Side-chain swaps in a minibinder against a KstR-type repressor domain

The binder covers a largely helical surface of its target, an HTH-type transcriptional repressor KstR C-terminal domain-containing protein. Leucine, alanine and methionine side chains share this surface with arginines, glutamates and glutamines. The binder has 70 residues in three helices, the first of which supplies most of the contact.

Target sequence: MQDQLETLHDTLRKKPPAGDTPAERVAETLMRAFRALQREPQLADAMVRALTFADRSVSPEVDQVSRQTTMIILDAMELTDPTPEQLAAVRVIEHTWHSALITWLSGRASSAQVKSDIETVCRLMDLTASPHH

Starting binder sequence: SDEDAFLAYMIYQFAKILVGLALNPEVEKGLNDMIKAAKEAPPSDVMDDVKEILRFAKKEMMEKKRRAAQ

This is the structural model for those sequences.
């Protein structure tokens, strides 16, 4: 099971997200995850249903998944010391991504709409403030 | 592929959540639904990994339920 996390980290290091701006890189990262779900929509539907019950719970496992999602987005932004405003932007992006998945799986949104929503939220959030290299 | 890596990663993280909440009957149903979906998916190396993750999670869930019933 630990092998799957190490595999993702190795993959992200070998093929970092494309994009000249943090917004483009975050959007590409989230689109990679969405494309993975599109390949197995029945499994994705089962996962989102199970997640609905987990989201109503406070648990160390939910906290760990939240931290890992945030770390993936921060790595795409190339940030190591985000401001509180940047963390708030990441939270909004995460909410948008989850909601887009739900509307896609329910048939209320197309895959093109998911892509548009992800690109839009990443563009509307100011992810470029005070980058350090 | 990087899509395969993301799928396996997401399944692994969600399985940990489900095992952590093992005593909730809706969570057990959720895990069973994921196992069924993985079995019905076309065969692939990533789906073999997914099935192994879910099988292990189910075993851990049943172990937690057995201990709680004592």
């Amino acid at each position: 099971m630990q092998d799957q996390l190490e595999t993702l980290h190795d993959t992200l290091r070998k093929k970092p997200p494309a994009g000249d701006t943090p917004a483009e890189r975050v959007a590409e990262t989230l689109m990679r995850a969405f494309r993975a779900l599109q390949r197995e929509p029945q499994l994705a539907d089962a996962m989102v249903r199970a997640l609905t019950f987990a989201d109503r719970s406070v648990s160390p496992e939910v906290d760990q998944v939240s931290r890992q999602t945030t770390m993936i987005i921060l790595d795409a932004m190339e940030l190591t010391d985000p401001t509180p405003e940047q963390l708030a932007a990441v939270r909004v992006i995460e909410h948008t991504w989850h909601s887009a998945l739900i509307t896609w799986l329910s048939g209320r949104a197309s895959s093109a709409q998911v892509k548009s929503d992800i690109e839009t939220v990443c563009r509307l959030m100011d992810l470029t403030a005070s980058p350090h290299h | 592929s990087d899509e395969d890596a993301f799928l396996a990663y997401m399944i692994y993280q969600f399985a940990k959540i489900l095992v952590g909440l093992a005593l909730n009957p809706e969570v057990e149903k959720g895990l069973n639904d994921m196992i069924k979906a993985a079995k019905e998916a076309p065969p692939s190396d990533v789906m073999d990994d997914v099935k192994e993750i879910l099988r292990f999670a189910k075993k851990e869930m049943m172990e937690k339920k057995r201990r709680a019933a004592q």

All structures and changes in binding described here are computed predictions, unconfirmed by measurement. Each step makes one or more swaps in the current lead, the best binder so far, and is compared with it.

Step 1. If we introduce F56E, should we expect the binder to improve?

Result: Yes, improvement is expected, and this variant becomes the current lead. Phe56, in the binder's third helix, rests against target Met1, whereas glutamate finds no lasting partner. Elsewhere, binder Gln13 gains a hydrogen bond to target Thr69. A charged side chain may suit this peripheral site, though the contacts offer no clear explanation.

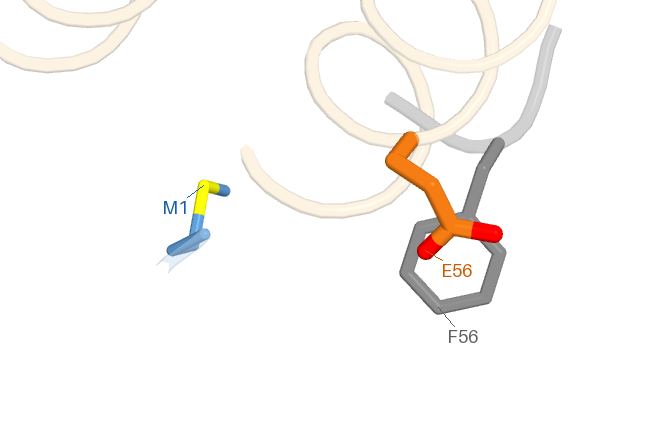
F56E beside target Met1, with the old side chain gray, the new one orange and the target's residues blue. Dashes in these pictures mark polar contacts in a single prediction; the discussion ignores those that don't recur across predictions.

Step 2. Does the D2V/V27A variant retain less affinity than the current lead?

Result: No, it is predicted to hold more, and both swaps are kept. Binder Asp2 forms a salt bridge with target Arg32; valine gives that up and lies against Thr11, Lys15 and Arg32, perhaps favoring the carbon portions of their side chains. In the binder's second helix, Ala27 only grazes target Phe53. Neither swap can be credited alone.

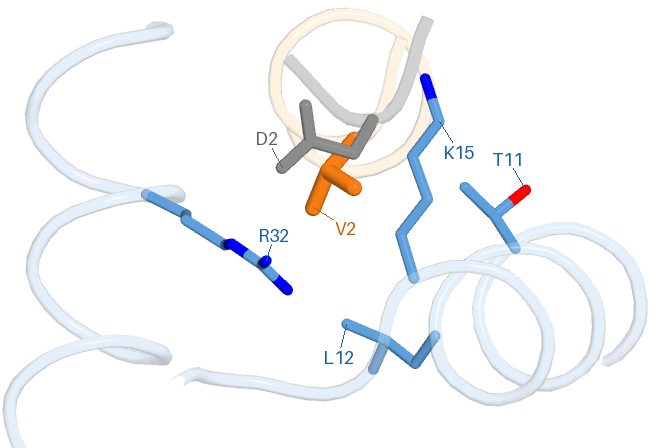
D2V among target Thr11, Leu12, Lys15 and Arg32.

Step 3. Is F6T/M10R likely to hurt the interaction?

Result: Yes, it likely hurts a great deal, and the lead stands. Binder Phe6 reaches target Leu8, Thr29, Arg32, Ala33 and Ile72, while threonine reaches only Ala33. Replacing binder Met10 with arginine trades packing against target Ala33 and Leu37 for a hydrogen bond to Thr69. Together, the swaps probably leave a nonpolar patch underfilled and put a charge into it.

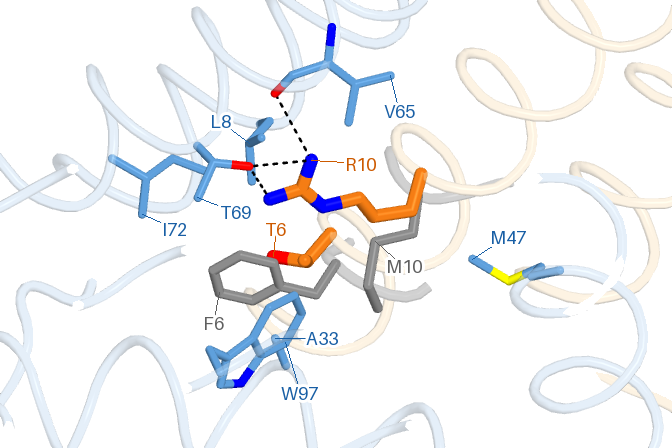
F6T/M10R with target residues including Leu8, Ala33, Thr69 and Ile72.

Step 4. What happens to binding when the binder carries F14T/N24E?

Result: Predicted binding improves greatly, and both swaps join the lead. Binder Thr14 meets target Met47 and Leu51, just as the much larger phenylalanine does. In a binder loop, Asn24 touches target Phe53, but Glu24 has no stable contact. The smaller residue at 14 may let the first helix settle more comfortably, although this pair does not isolate that effect.

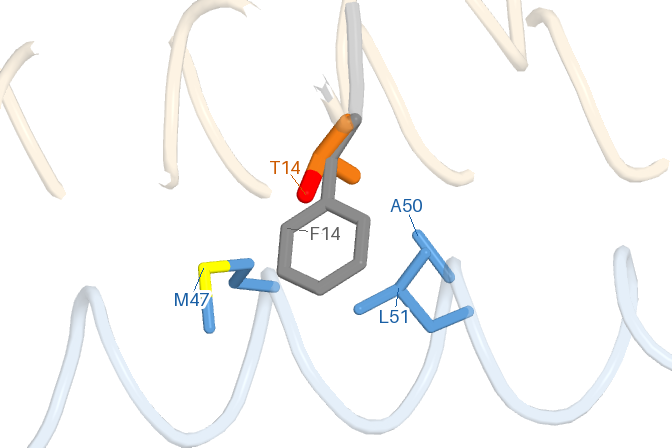
F14T beside target Met47, Ala50 and Leu51.

Step 5. Should we expect E3L to improve the binder?

Result: No, expect no meaningful change; the lead keeps Glu3. Leucine loses the salt bridge to target Arg35 but lies along Arg32, Arg35, Ala36 and Arg39. Packing against the arginine stems may make up for the missing charge pair.

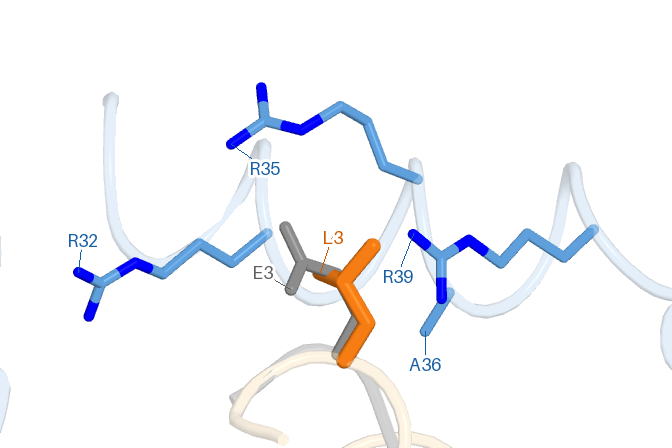
E3L among target Arg32, Arg35, Ala36 and Arg39.

Step 6. Does I11L/G30M leave the binder with less affinity?

Result: No, predicted affinity is about the same, and neither swap is kept. Binder Leu11 covers target Leu43 and Met47 as isoleucine does. In the binder's second helix, Gly30 hardly reaches target Ala50, while methionine spreads over Arg49, Ala50 and Phe53. The added contact brings no evident benefit.

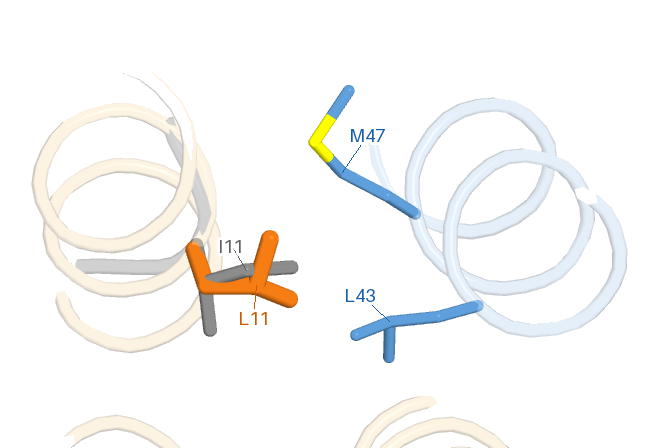
I11L against target Leu43 and Met47.

Step 7. Could E3H/M34F harm the interaction?

Result: Yes, it likely does, so the pair is dropped. Binder His3 replaces the salt bridge to target Arg35 with a hydrogen bond to Arg39. Binder Phe34 adds target Leu43 to methionine's partners, Ala46 and Met47. Meanwhile, binder Met10 and Ile11 lose target Met47, and binder Asp4 loses its salt bridge to target Arg39. The rigid ring at 34 may crowd its neighbors, but histidine could share the blame.

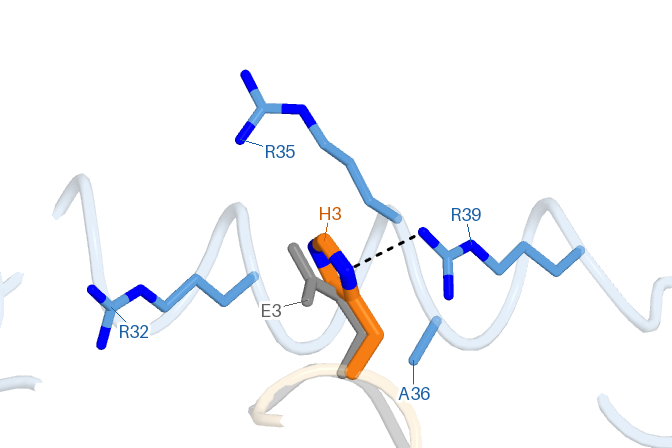
E3H among target Arg32, Arg35, Ala36 and Arg39.

Step 8. How does binding respond to E3D?

Result: Binding probably stays level, and the lead is unchanged. Binder Asp3 keeps the salt bridge to target Arg35 and still rests on Arg32 and Ala36, though no longer on Arg39. The shorter acid appears to serve equally well.

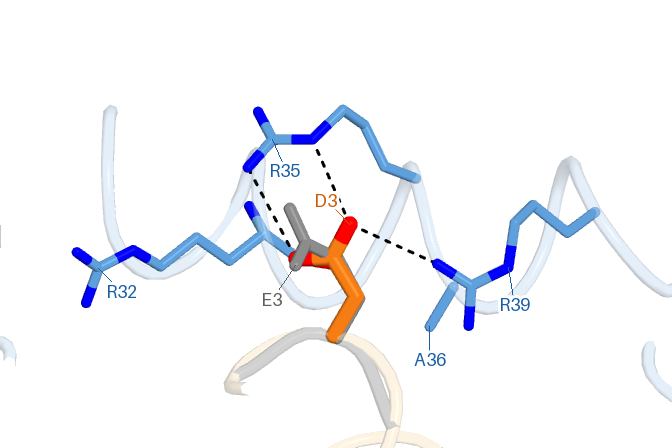
E3D beside target Arg32, Arg35, Ala36 and Arg39.

Step 9. If we introduce Q13I/I17V, should the binder improve?

Result: No, little change is expected, and the lead stays. Binder Ile13 keeps glutamine's contact with target Val65 but cannot make its hydrogen bond to Gln68. Binder Val17 retains isoleucine's partners, target Glu61, Val62 and Val65, and adds Ala54. The hydrogen bond seems dispensable in this combination.

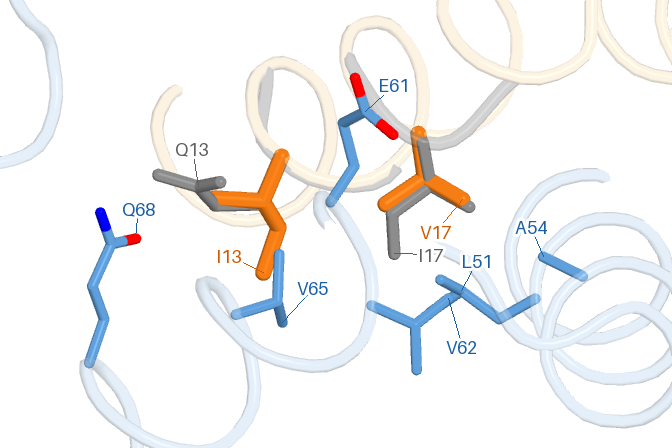
Q13I/I17V with target residues including Ala54, Glu61, Val62, Val65 and Gln68.

Step 10. Does the Y9F variant retain less affinity than the lead?

Result: No, its modelled affinity is much the same, and Tyr9 stays. Removing the hydroxyl from this binder residue costs a hydrogen bond to target Gln68, but the ring still meets Leu5, Leu8 and Ile72, and now Gln4. Nonpolar packing seems to be its main job.

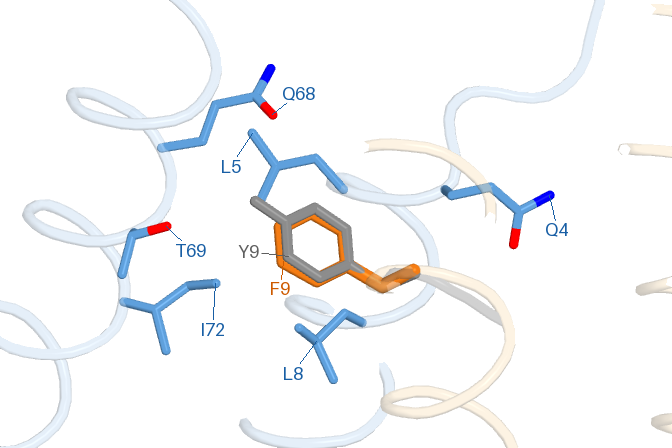
Y9F with target Gln4, Leu5, Leu8, Gln68, Thr69 and Ile72.

Step 11. Is V2M/G20R likely to hurt the interaction?

Result: Yes, it likely hurts, and neither swap is carried forward. Binder Met2 adds target Leu12 to valine's contacts, and binder Arg20 leans on target Glu61, which glycine only brushes. However, binder Glu3 loses target Arg32, and binder Ile17 loses target Glu61 and Val62. Longer side chains near both ends of the first helix may disturb its seating.

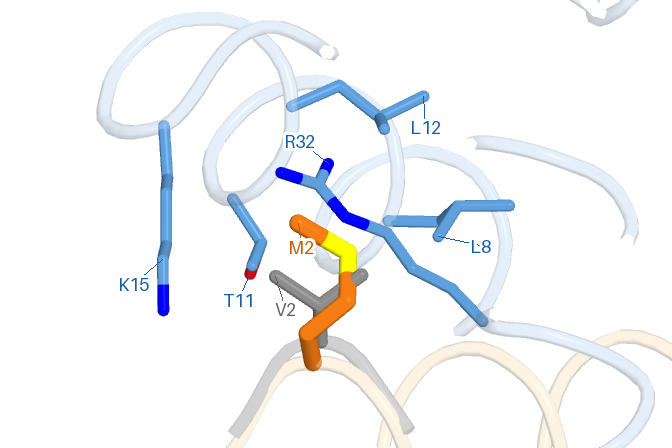
V2M among target Leu8, Thr11, Leu12, Lys15 and Arg32.

Step 12. What happens to binding with Y9L?

Result: It probably stays level, so the lead stands. Binder Leu9 holds target Leu5 and Leu8 and gains Gln4, while losing Ile72 and the hydrogen bond to Gln68. Binder Phe6 also slips off target Leu12. Even so, an aromatic ring appears optional at position 9.

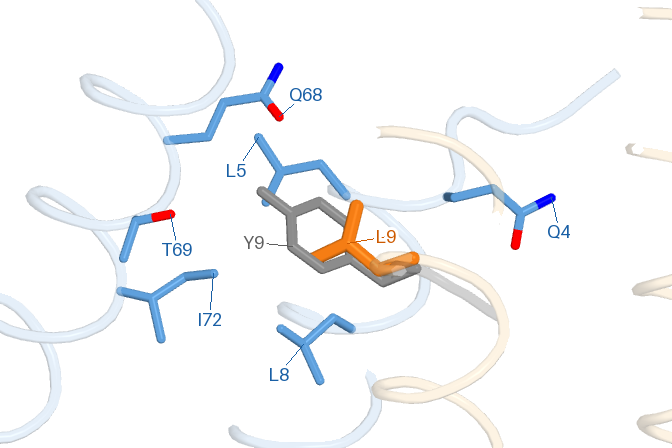
Y9L with target Gln4, Leu5, Leu8, Gln68, Thr69 and Ile72.

Step 13. Should we expect a better binder from Y12L/I17M?

Result: No, expect no meaningful change; the pair is set aside. Binder Tyr12 touches target Gln4, and leucine adds Met1 and Leu5. Binder Met17 exchanges target Glu61 for Leu51 and Ala54 while keeping Val62 and Val65. Binder Val2 and Ala5 lose target Thr11, so gains and losses may cancel.

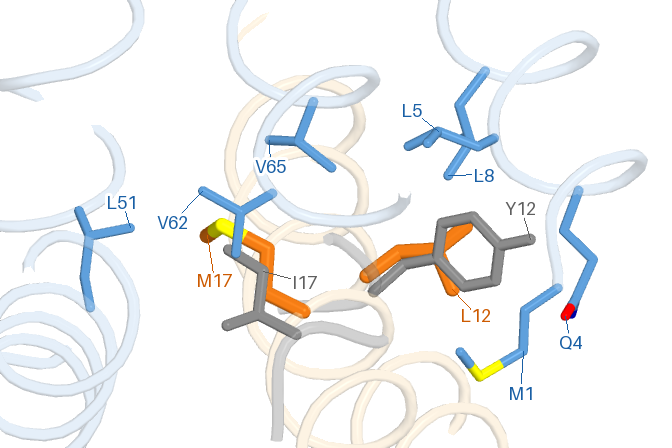
Y12L/I17M with target residues including Met1, Gln4, Leu5, Leu51, Val62 and Val65.

Step 14. Does E3D/G30E lower affinity relative to the lead?

Result: No, computed affinity is about level, and the lead is unchanged. Binder Asp3 now forms salt bridges with target Arg39 as well as Arg35, but leaves Arg32. Binder Glu30 lies on target Ala50 and Phe53, where glycine offers almost nothing. As with methionine, filling this space yields no apparent gain.

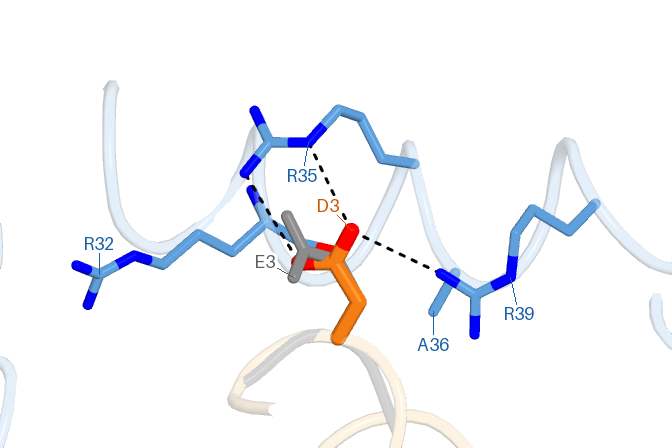
E3D facing target Arg32, Arg35, Ala36 and Arg39.

Step 15. Would E26P/A38T harm the interaction?

Result: No, it probably stays the same, and neither swap is kept. Binder Pro26 rests on target Phe53 as glutamate does, and binder Thr38, like alanine, only skims target Leu43. Proline is often tolerated near the start of a helix, which may be why it fits here.

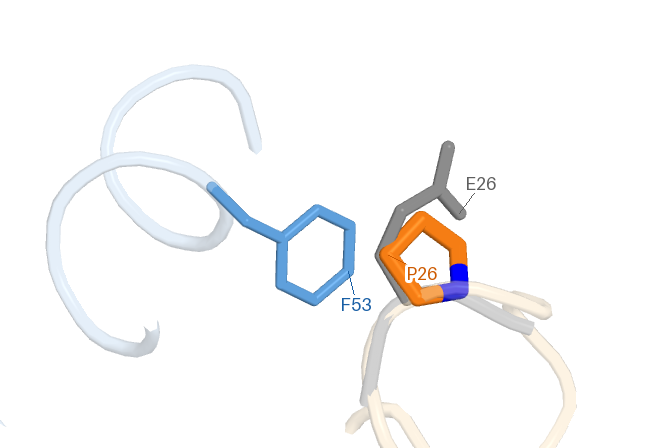
E26P beside target Phe53.

Step 16. What happens when the binder carries Y12L/T14V?

Result: Binding probably holds steady, and the lead remains. Binder Leu12 again reaches target Met1, Gln4 and Leu5, with the same shifts elsewhere as in step 13. Binder Val14, similar in shape to threonine, keeps target Met47 and Leu51. This suggests that compact size matters more at 14 than the hydroxyl does.

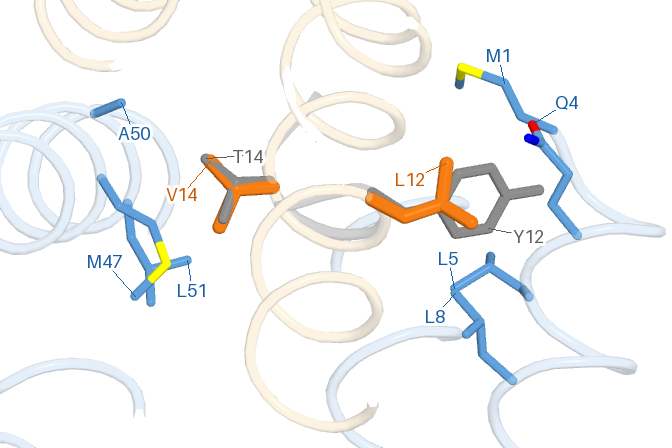
Y12L/T14V with target residues including Met1, Gln4, Leu5, Met47 and Leu51.

Step 17. If we introduce S1E/G30Y, should we expect improvement?

Result: No, expect much the same binding; the lead stays. Binder residue 1 makes only glancing contact as either serine or glutamate. Binder Tyr30 covers target Arg49, Ala50 and Phe53, much more than glycine can, yet a larger footprint here again shows no advantage.

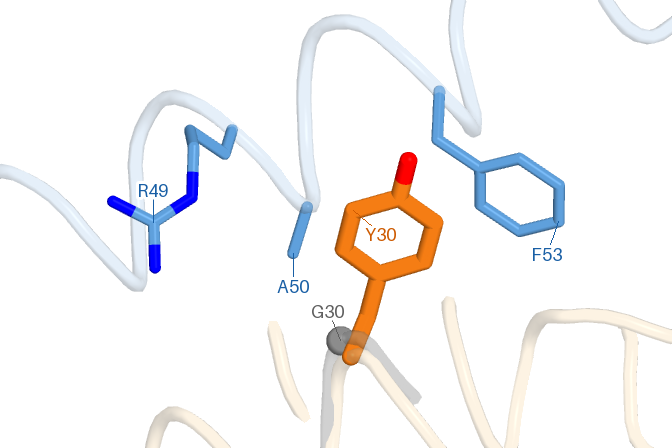
G30Y against target Arg49, Ala50 and Phe53.

Step 18. Does the F6I/M34V variant retain less affinity than the lead?

Result: Yes, it is predicted to retain less, and both swaps are dropped. Binder Ile6 keeps target Arg32 and Ala33 but loses Leu8, Leu12 and Thr29. Binder Val34 keeps target Ala46 but loses Met47. Both replacements are nonpolar, so insufficient reach is a plausible cause, though their effects cannot be separated.

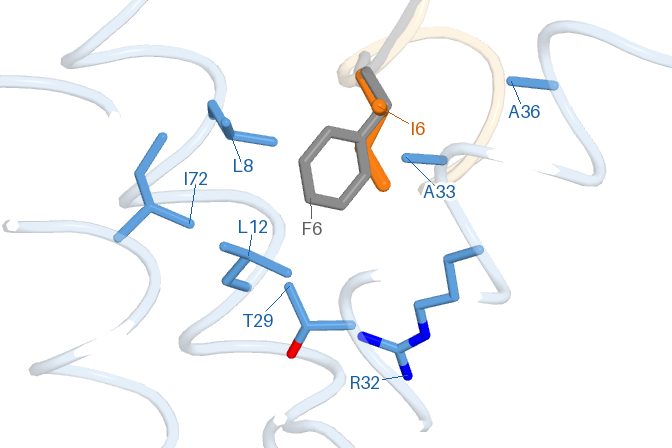
F6I with target residues including Leu8, Leu12, Thr29, Arg32 and Ala33.

The best design overall is the lead from step 4. It carries D2V/F14T/N24E/V27A/F56E and is predicted to bind far better than the start, with a confidently modelled interface.

Final sequence: SVEDAFLAYMIYQTAKILVGLALEPEAEKGLNDMIKAAKEAPPSDVMDDVKEILREAKKEMMEKKRRAAQ

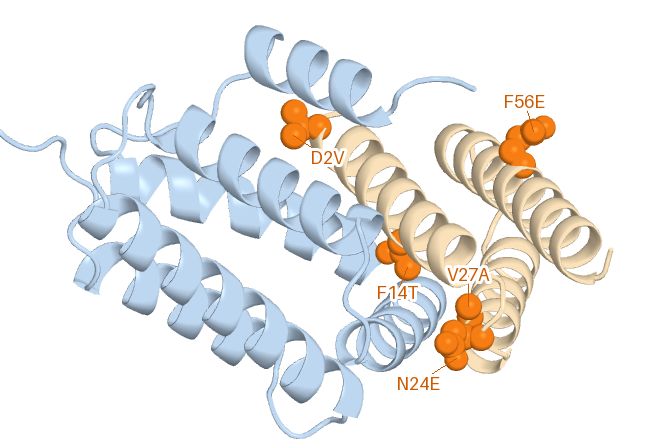
The final complex, with the target pale blue, the binder pale orange and side chains that differ from the start as orange spheres.

What does this target want from a binder? The predictions favor a largely nonpolar face on the first helix, supported by the second. Binder Phe6 spans the patch around target Leu8, Leu12 and Ala33, while binder Met10, Ile11, Thr14 and Met34 gather around target Met47. The favored binder residues are phenylalanine at 6, flexible methionines at 10 and 34, and compact threonine or valine at 14, although all of this rests on paired swaps. Binder Val2, Glu24, Ala27 and Glu56 also accompany predicted gains.

Other binder positions allow more choice: an acid or leucine at 3, facing the target's arginines, an aromatic residue or leucine at 9, and various aliphatic side chains at 11 and 17. Enlarging position 30 adds contact without predicted benefit. The combinations to avoid are a smaller residue at 6 with a charge at 10 or a shorter side chain at 34, histidine at 3 with a bulky ring at 34, and long side chains at both 2 and 20.